Side-chain edits in a minibinder against an ImmA/IrrE family metallo-endopeptidase

The target was an ImmA/IrrE family metallo-endopeptidase from Lactobacillaceae, possibly just one domain of it.

Target sequence: MDDLMNFLCNYAFNHKIGYQLDPTKFTPNEPSFSNGTLRFVVINMNWKTKNEIPFQFAHEISHVLNGDVGINRFPVKPTLLKEEHAADKGAMKILLEYCDLNKIQISTAAQFMETFGIPNYPYDSVSEVINNFYGVKYDVDEEFLKN

Starting binder sequence: MTEEEFKRLIDAFNDYIADLMEELGLSPEGVEETLDLADEYIAEKGLPPEVASYAQLIVDIMRDALKDGKLKPLDN

Predicted complex (target, then binder):
């Protein structure tokens, strides 16, 4: 938790994104948000499920990086919005970068989603993000390991 | 209230804020005036309590961030 959150704070800082990790103003059920126009991210540190907080942070960072102007609220229910799916994929890439830097092995979509409290998402889509991130590293071994 | 209704009302608020930022600019003074007008929007629109509470949370946090020098406009 602390190492991942520090990574995300540094990630935001390095991309000129302001952030506030707010422990008091949110209820446990109110989603985090960003303002893409002002490049500012506000994270509910009082969120009821603590292991989901880093994904919310990465998701809101991704909104700003994607140029999603205005106020972006972390979705509490499934959505069909392209901007939200792009932010989810960007968040997963940021978390995979953390895993790579810290030598955390990611083997499956299910393991990745369990580790970071990622919302219920189609496993094929998560696998695609993982495979694209690690890409060349695994293509040769996949062919060899087929039954 | 459904998530779709909540989102629609927050999107309307967001659209209003975006229009104000375009009109009033992104200087500290422009953003402060935008947030003051956002307070009036929340007070006047008769929003459902959970929507009004969340919109007000956004405004309050952004106002504090503005005072602390944490806000930067989107560039490039």
């Amino acid at each position: 938790m602390d190492d991942l959150m520090n990574f995300l704070c540094n990630y935001a800082f390095n991309h000129k994104i302001g952030y506030q990790l707010d422990p008091t103003k949110f209820t446990p059920n109110e989603p985090s948000f960003s303002n893409g126009t002002l490049r500012f991210v506000v994270i509910n540190m009082n969120w009821k499920t603590k292991n989901e907080i880093p994904f919310q942070f990465a998701h809101e960072i991704s909104h700003v990086l994607n140029g999603d102007v205005g106020i972006n609220r972390f979705p509490v229910k499934p959505t069909l919005l392209k901007e939200e799916h792009a932010a989810d994929k960007g968040a997963m890439k940021i978390l995979l970068e953390y895993c790579d830097l810290n030598k955390i092995q990611i083997s499956t979509a299910a393991q990745f989603m369990e580790t970071f409290g990622i919302p219920n998402y189609p496993y094929d889509s998560v696998s695609e993000v993982i495979n694209n991130f690690y890409g060349v590293k695994y293509d040769v071994d996949e062919e060899f390991l087929k039954n | 209230m459904t998530e779709e209704e909540f989102k629609r009302l927050i999107d309307a608020f967001n659209d209003y804020i975006a229009d104000l930022m375009e009109e009033l600019g992104l200087s500290p003074e422009g953003v402060e005036e935008t947030l003051d007008l956002a307070d009036e929007y929340i007070a006047e629109k008769g929003l459902p309590p959970e929507v009004a509470s969340y919109a007000q949370l956004i405004v309050d946090i952004m106002r504090d961030a503005l005072k602390d020098g944490k806000l930067k406009p989107l560039d490039n």

All structures here were generated by a model, and all effects on binding were predicted from them rather than measured.

We began with Lys7Asp, in the binder's first helix, where the lysine rested against the target's Leu81. The result was a large predicted gain, and this mutant became the parent sequence. The aspartate formed a salt bridge with the target's Arg73, as did the binder's Asp11, while the binder's Glu3 switched from Arg73 to the target's Lys77. Replacing a positive charge with a negative one probably suited this basic patch.

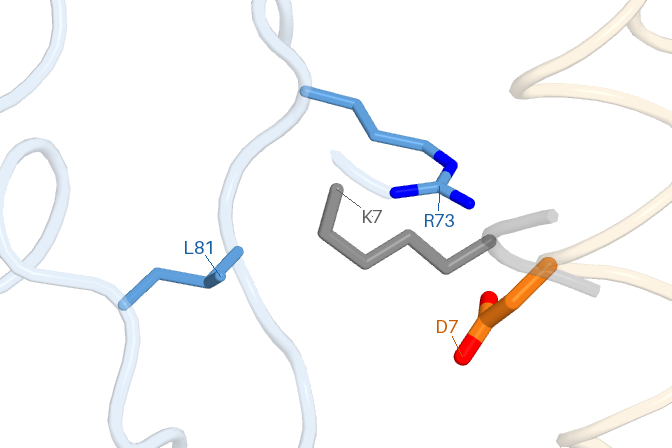
Lys7Asp near the target's Arg73 and Leu81, with the old side chain in gray, the new one in orange and target residues in blue. Each close-up shows one of several predicted models, with close polar atoms joined by dashes; a bond that most other predictions lack is treated as absent in the text.

Ile58Val shortened a side chain in the third helix that touched the target's Phe33 and Ile71. This mutant scored below the parent sequence and was set aside. Valine reached only Phe33, so the missing carbon may have left this hydrophobic patch less well filled.

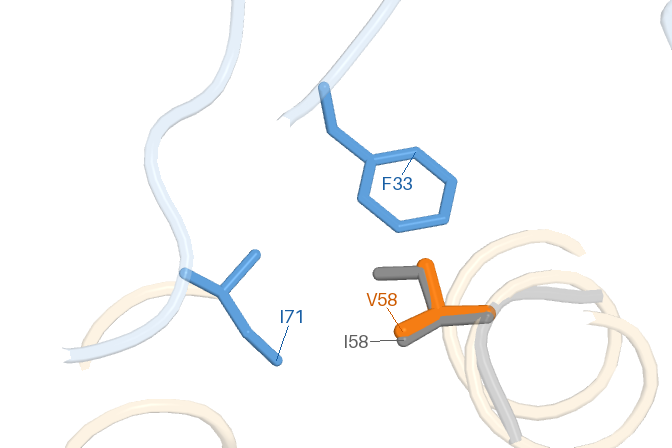
Ile58Val with the target's Phe33 and Ile71.

In the binder's closing loop, Lys70Gly removed a side chain that hydrogen-bonded to the target's Gln20 and lay against its Phe40. The modelled interaction got much weaker, and lysine stayed. Glycine made no lasting contact, and the binder's Ile61 and Ala65 also let go of Phe40. Lost packing and a more flexible loop could both have contributed.

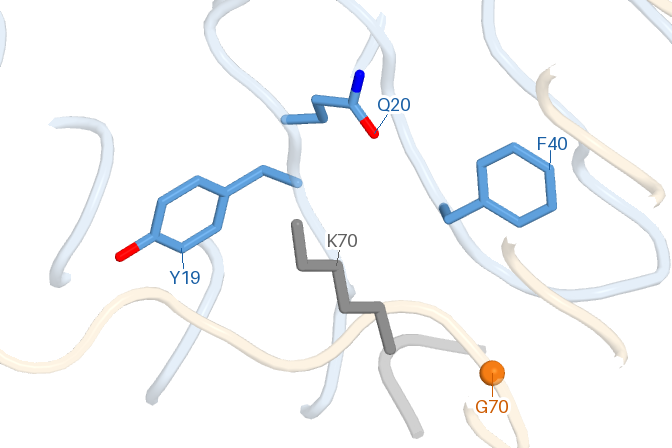
Lys70Gly with the target's Tyr19, Gln20 and Phe40.

Leu26Val came next, in the loop after the first helix, where leucine touched the target's Thr37. The edit was predicted to improve binding and joined Asp7 in the parent sequence. Valine leaned on the target's Leu38 instead, perhaps a better partner for a hydrocarbon side chain than the polar threonine.

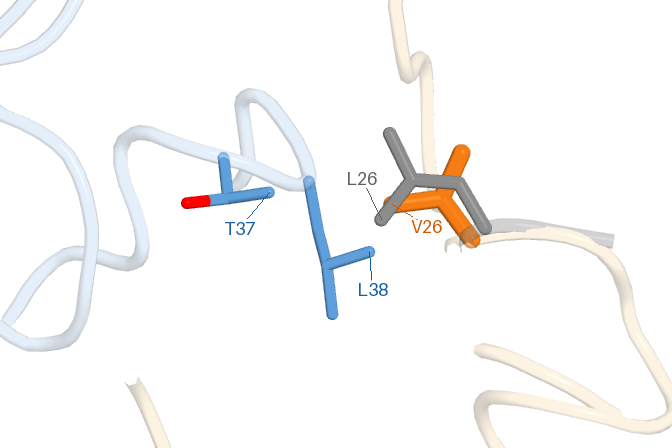
Leu26Val with the target's Thr37 and Leu38.

Back in the first helix, Ile10Tyr enlarged a residue that only grazed the target's Arg73. The predicted effect was negative, so the edit was dropped. Tyrosine did settle against Arg73, but the binder's Asp7 lost its packing there and the binder's Ile17 parted from the target's Ile71. The ring may have gained its contact by crowding out others.

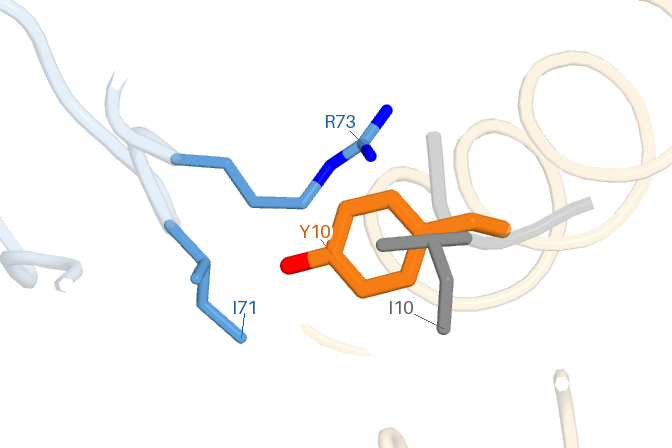
Ile10Tyr with the target's Ile71 and Arg73.

Asp7Lys restored the original residue in place of the aspartate that lay against the target's Arg73 and formed a salt bridge with it. A large predicted loss followed, and Asp7 was retained. Lysine still touched the arginine, but now two positive groups sat together. The reversal supported the idea that charge mattered here.

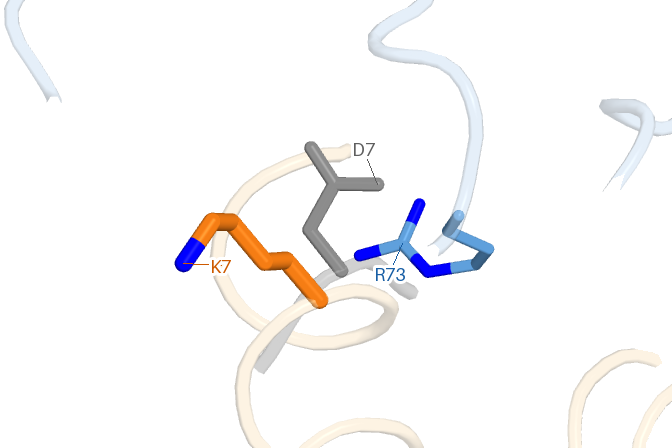
Asp7Lys with the target's Arg73.

Val31Ile added a carbon to a side chain in the second helix that met the target's Leu38. The mutant scored level with the parent sequence, which kept valine. Isoleucine made the same contact, and its extra bulk apparently found nothing more to cover.

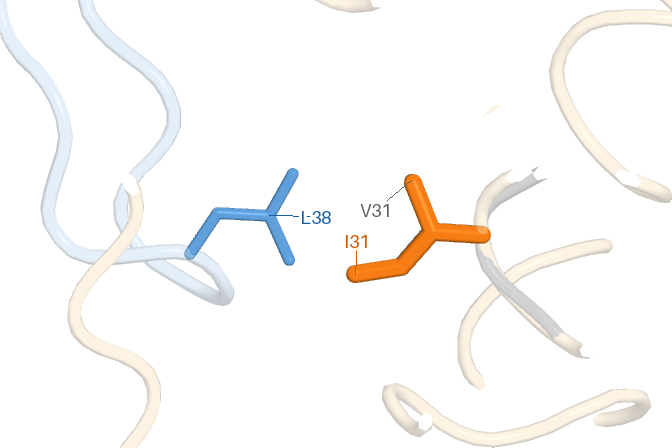
Val31Ile with the target's Leu38.

Phe6Trp changed a residue in the first helix that by then had no consistent contact with the target. The modelled interaction got stronger, and Trp6 entered the parent sequence. The larger ring system reached the target's Pro31. Proline rings often stack well against aromatic faces, which plausibly explained the gain.

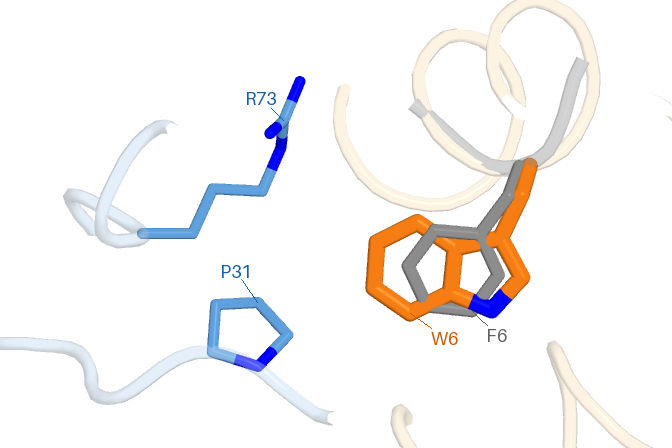
Phe6Trp with the target's Pro31 and Arg73.

Further along that helix, Met21Phe replaced a flexible side chain that spanned the target's Asn35, Thr37 and Leu38. Predicted binding was essentially unchanged, and methionine remained. The ring held on to Thr37 and Leu38 but not Asn35, suggesting that this site had some room for a different shape.

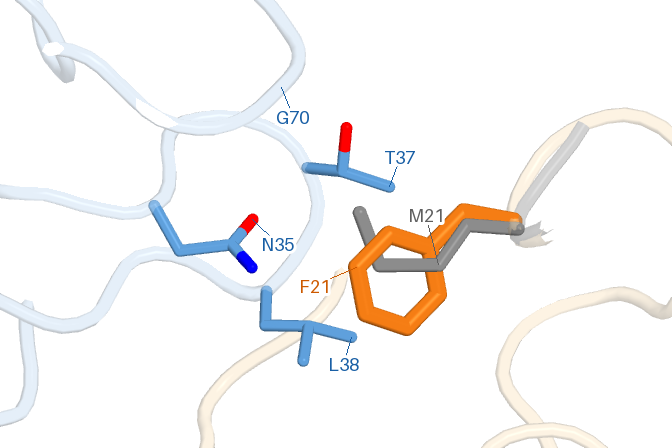
Met21Phe with the target's Asn35, Thr37, Leu38 and Gly70.

Lys70Arg exchanged one long, basic residue for another where the binder's loop met the target's Gln20 and Phe40. The predicted effect was neutral, and the edit was not adopted. Arginine reproduced both the hydrogen bond and the packing, so it seemed to do the same job as lysine.

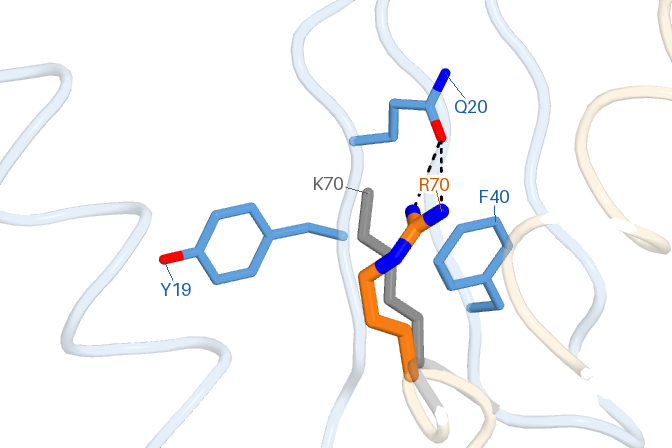
Lys70Arg with the target's Tyr19, Gln20 and Phe40.

Trp6Tyr put a single ring in place of the double ring resting on the target's Pro31. It was predicted to impair binding, and tryptophan stayed. Like phenylalanine before it, tyrosine found no stable partner on the target, and contacts gained elsewhere did not make up the difference. Reach probably mattered more than aromatic character alone.

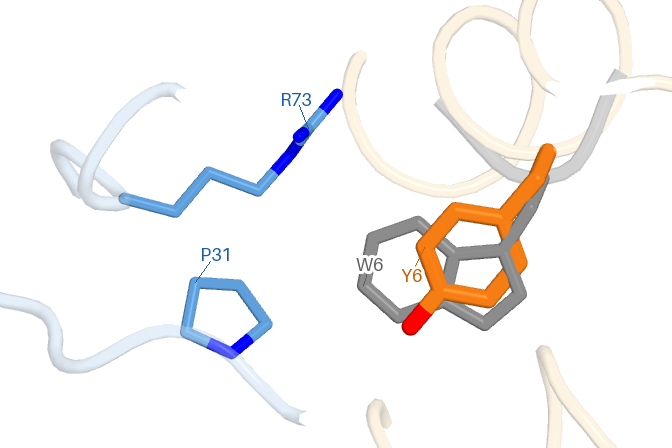
Trp6Tyr with the target's Pro31 and Arg73.

Met21Glu introduced a charge where methionine lay across the target's Asn35, Thr37 and Leu38. The modelled interaction was about as strong as before, so the parent sequence stood. Glutamate gave up Leu38 but hydrogen-bonded to Asn35 and Thr37. On this partly polar surface, hydrogen bonds could apparently substitute for hydrophobic contact.

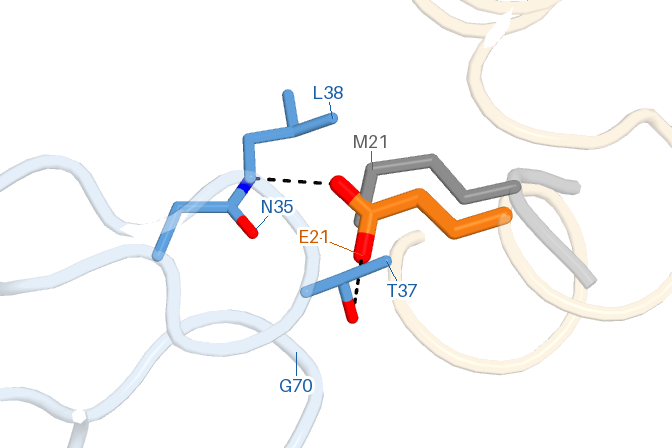
Met21Glu with the target's Asn35, Thr37, Leu38 and Gly70.

With Lys70Ile, a purely hydrocarbon side chain replaced the lysine that bonded to the target's Gln20 and touched its Phe40. There was no clear predicted gain or loss, and lysine was kept. Isoleucine lost the hydrogen bond, held Phe40 and added the target's Gly18. Taken with glycine and arginine, this suggested that a side chain covering Phe40 counted for more than the charge or the hydrogen bond.

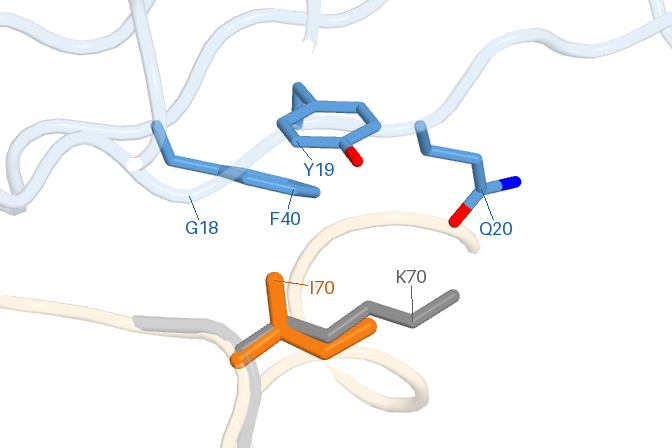
Lys70Ile with the target's Gly18, Tyr19, Gln20 and Phe40.

Ala18Thr added a hydroxyl and a methyl group to a residue in the first helix that just brushed the target's Gly70. It scored about the same as the parent sequence and was left out. Threonine pressed against that glycine and hydrogen-bonded to the backbone of the target's Ile71. The contacts did not explain why this brought no benefit.

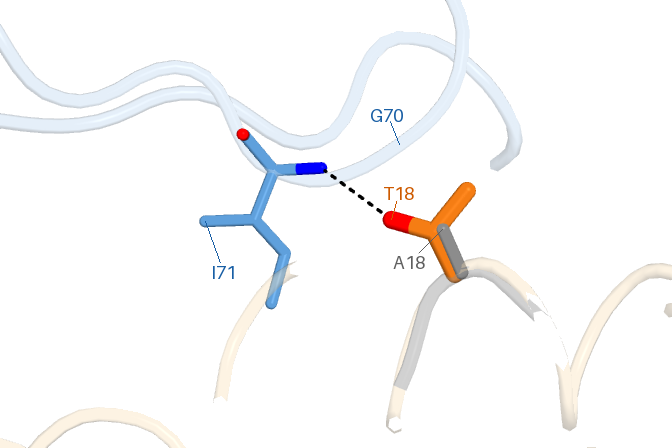
Ala18Thr with the target's Gly70 and Ile71.

In the third helix, Tyr54Phe removed the hydroxyl from a residue that touched the target's Phe26, Glu30 and Pro31 and hydrogen-bonded to the Pro31 backbone. Predicted binding hardly moved, and tyrosine remained. Phenylalanine kept the packing without the hydrogen bond, so the ring probably supplied most of what this position offered.

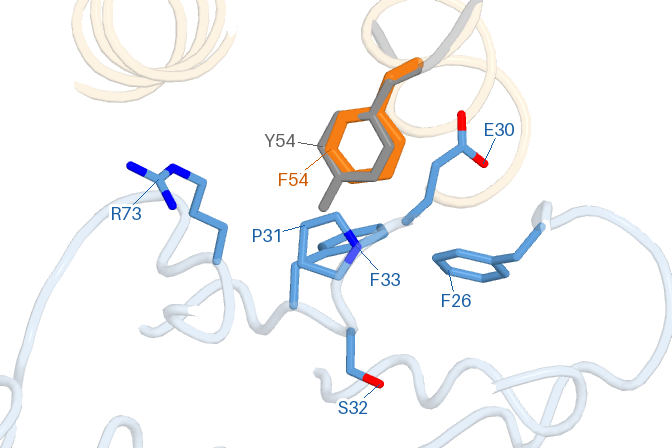
Tyr54Phe with the target's Phe26, Glu30, Pro31, Ser32, Phe33 and Arg73.

Leu71Ile moved the branch point of a side chain in the binder's closing loop that sat against the target's Leu38 and Phe40. This gave a predicted loss and was discarded. Isoleucine touched the same partners, but contacts shifted around it, with the binder's Ile61 leaving the target's Phe40 and the binder's Lys72 leaving the target's Lys16. Branching nearer the backbone may have changed how the loop was seated.

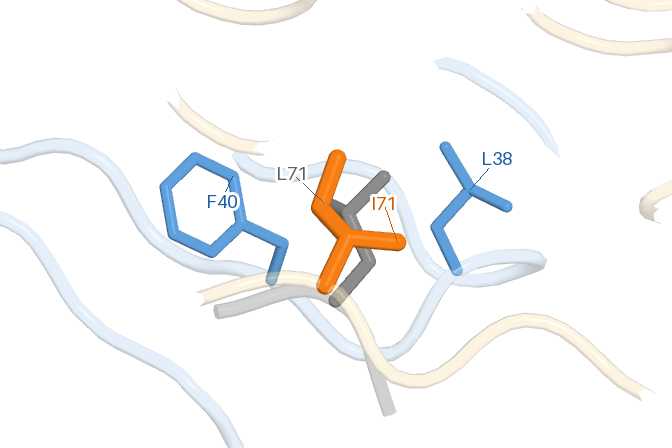
The binder's Leu71Ile with the target's Leu38 and Phe40.

Asp11Gly deleted a side chain in the first helix that formed a salt bridge with the target's Arg73. The mutant scored on a par with the parent sequence, which retained aspartate. Glycine scarcely reached the arginine, but the binder's Asp7 kept its salt bridge and gained a backbone hydrogen bond to it. One acidic partner was perhaps enough.

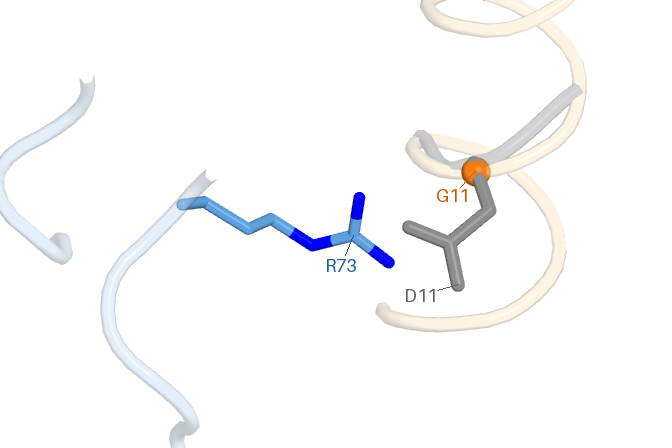
Asp11Gly with the target's Arg73.

Asp7Glu lengthened the other acid paired with the target's Arg73. The predicted effect was negligible, and the edit was not carried forward. Glutamate preserved the packing and the salt bridge and also bridged to the target's Lys77. The sign of the charge seemed to matter more than side-chain length or an extra ion pair.

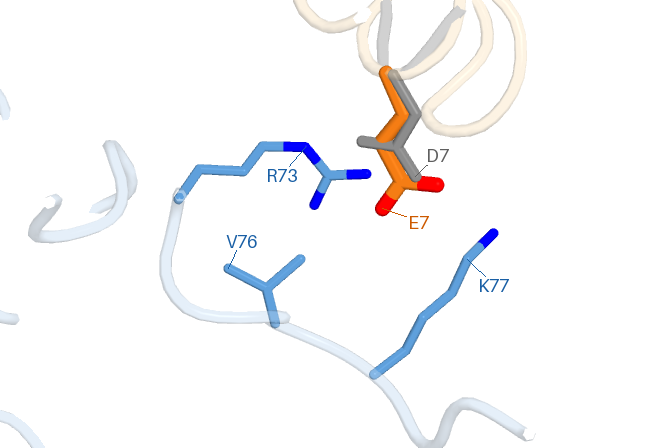
Asp7Glu with the target's Arg73, Val76 and Lys77.

Leu57Phe placed a ring in the third helix, where leucine nestled against the target's Lys25 and Phe26. The mutant scored far below the parent sequence and was rejected. Phenylalanine met the same residues, but the binder's first helix lost packing, at Trp6 with the target's Pro31, Asp7 with its Arg73, and Ile17 with its Ile71. The bulkier side chain may have tilted the binder away from those sites.

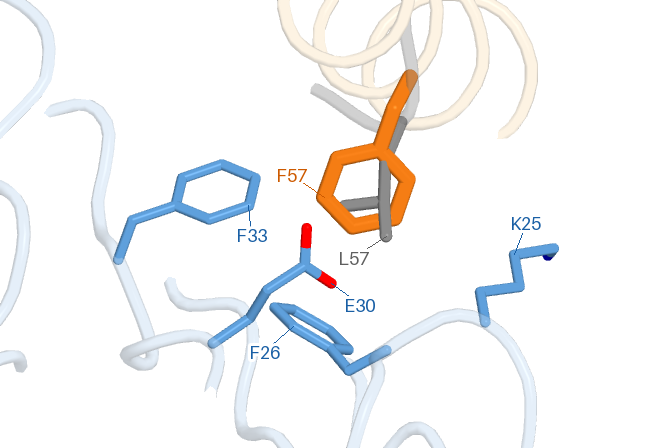
Leu57Phe with the target's Lys25, Phe26, Glu30 and Phe33.

The best design overall was therefore Phe6Trp+Lys7Asp+Leu26Val, which showed a large predicted gain over the starting binder and had a confidently modelled interface.

Final binder sequence: MTEEEWDRLIDAFNDYIADLMEELGVSPEGVEETLDLADEYIAEKGLPPEVASYAQLIVDIMRDALKDGKLKPLDN

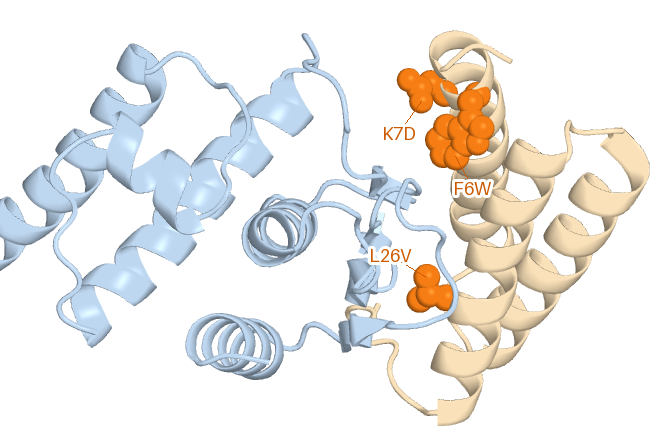
The final complex, with the target in pale blue, the binder in pale orange and the side chains that differ from the start as orange spheres.

For this target, the predictions favored an acid at binder position 7, either aspartate or glutamate, facing the target's Arg73. The rest of what they favored was largely well-fitted packing. On the binder, that meant tryptophan at 6 to reach the target's Pro31, valine at 26 and leucine at 71 against its Leu38, leucine at 57 beside its Lys25 and Phe26, and isoleucine at 58 against its Phe33. Position 70 called for a side chain able to cover the target's Phe40, and lysine, arginine and isoleucine all served. Either tyrosine or phenylalanine suited position 54, while positions 11, 18, 21 and 31 tolerated the alternatives tried.

The predictions argued most strongly against lysine at binder position 7, glycine at 70 and phenylalanine at 57. They also disfavored a single ring at 6, tyrosine at 10, valine at 58 and isoleucine at 71. An added contact was not enough by itself, and extra bulk was favored only where it reached new target surface without displacing the contacts already in place.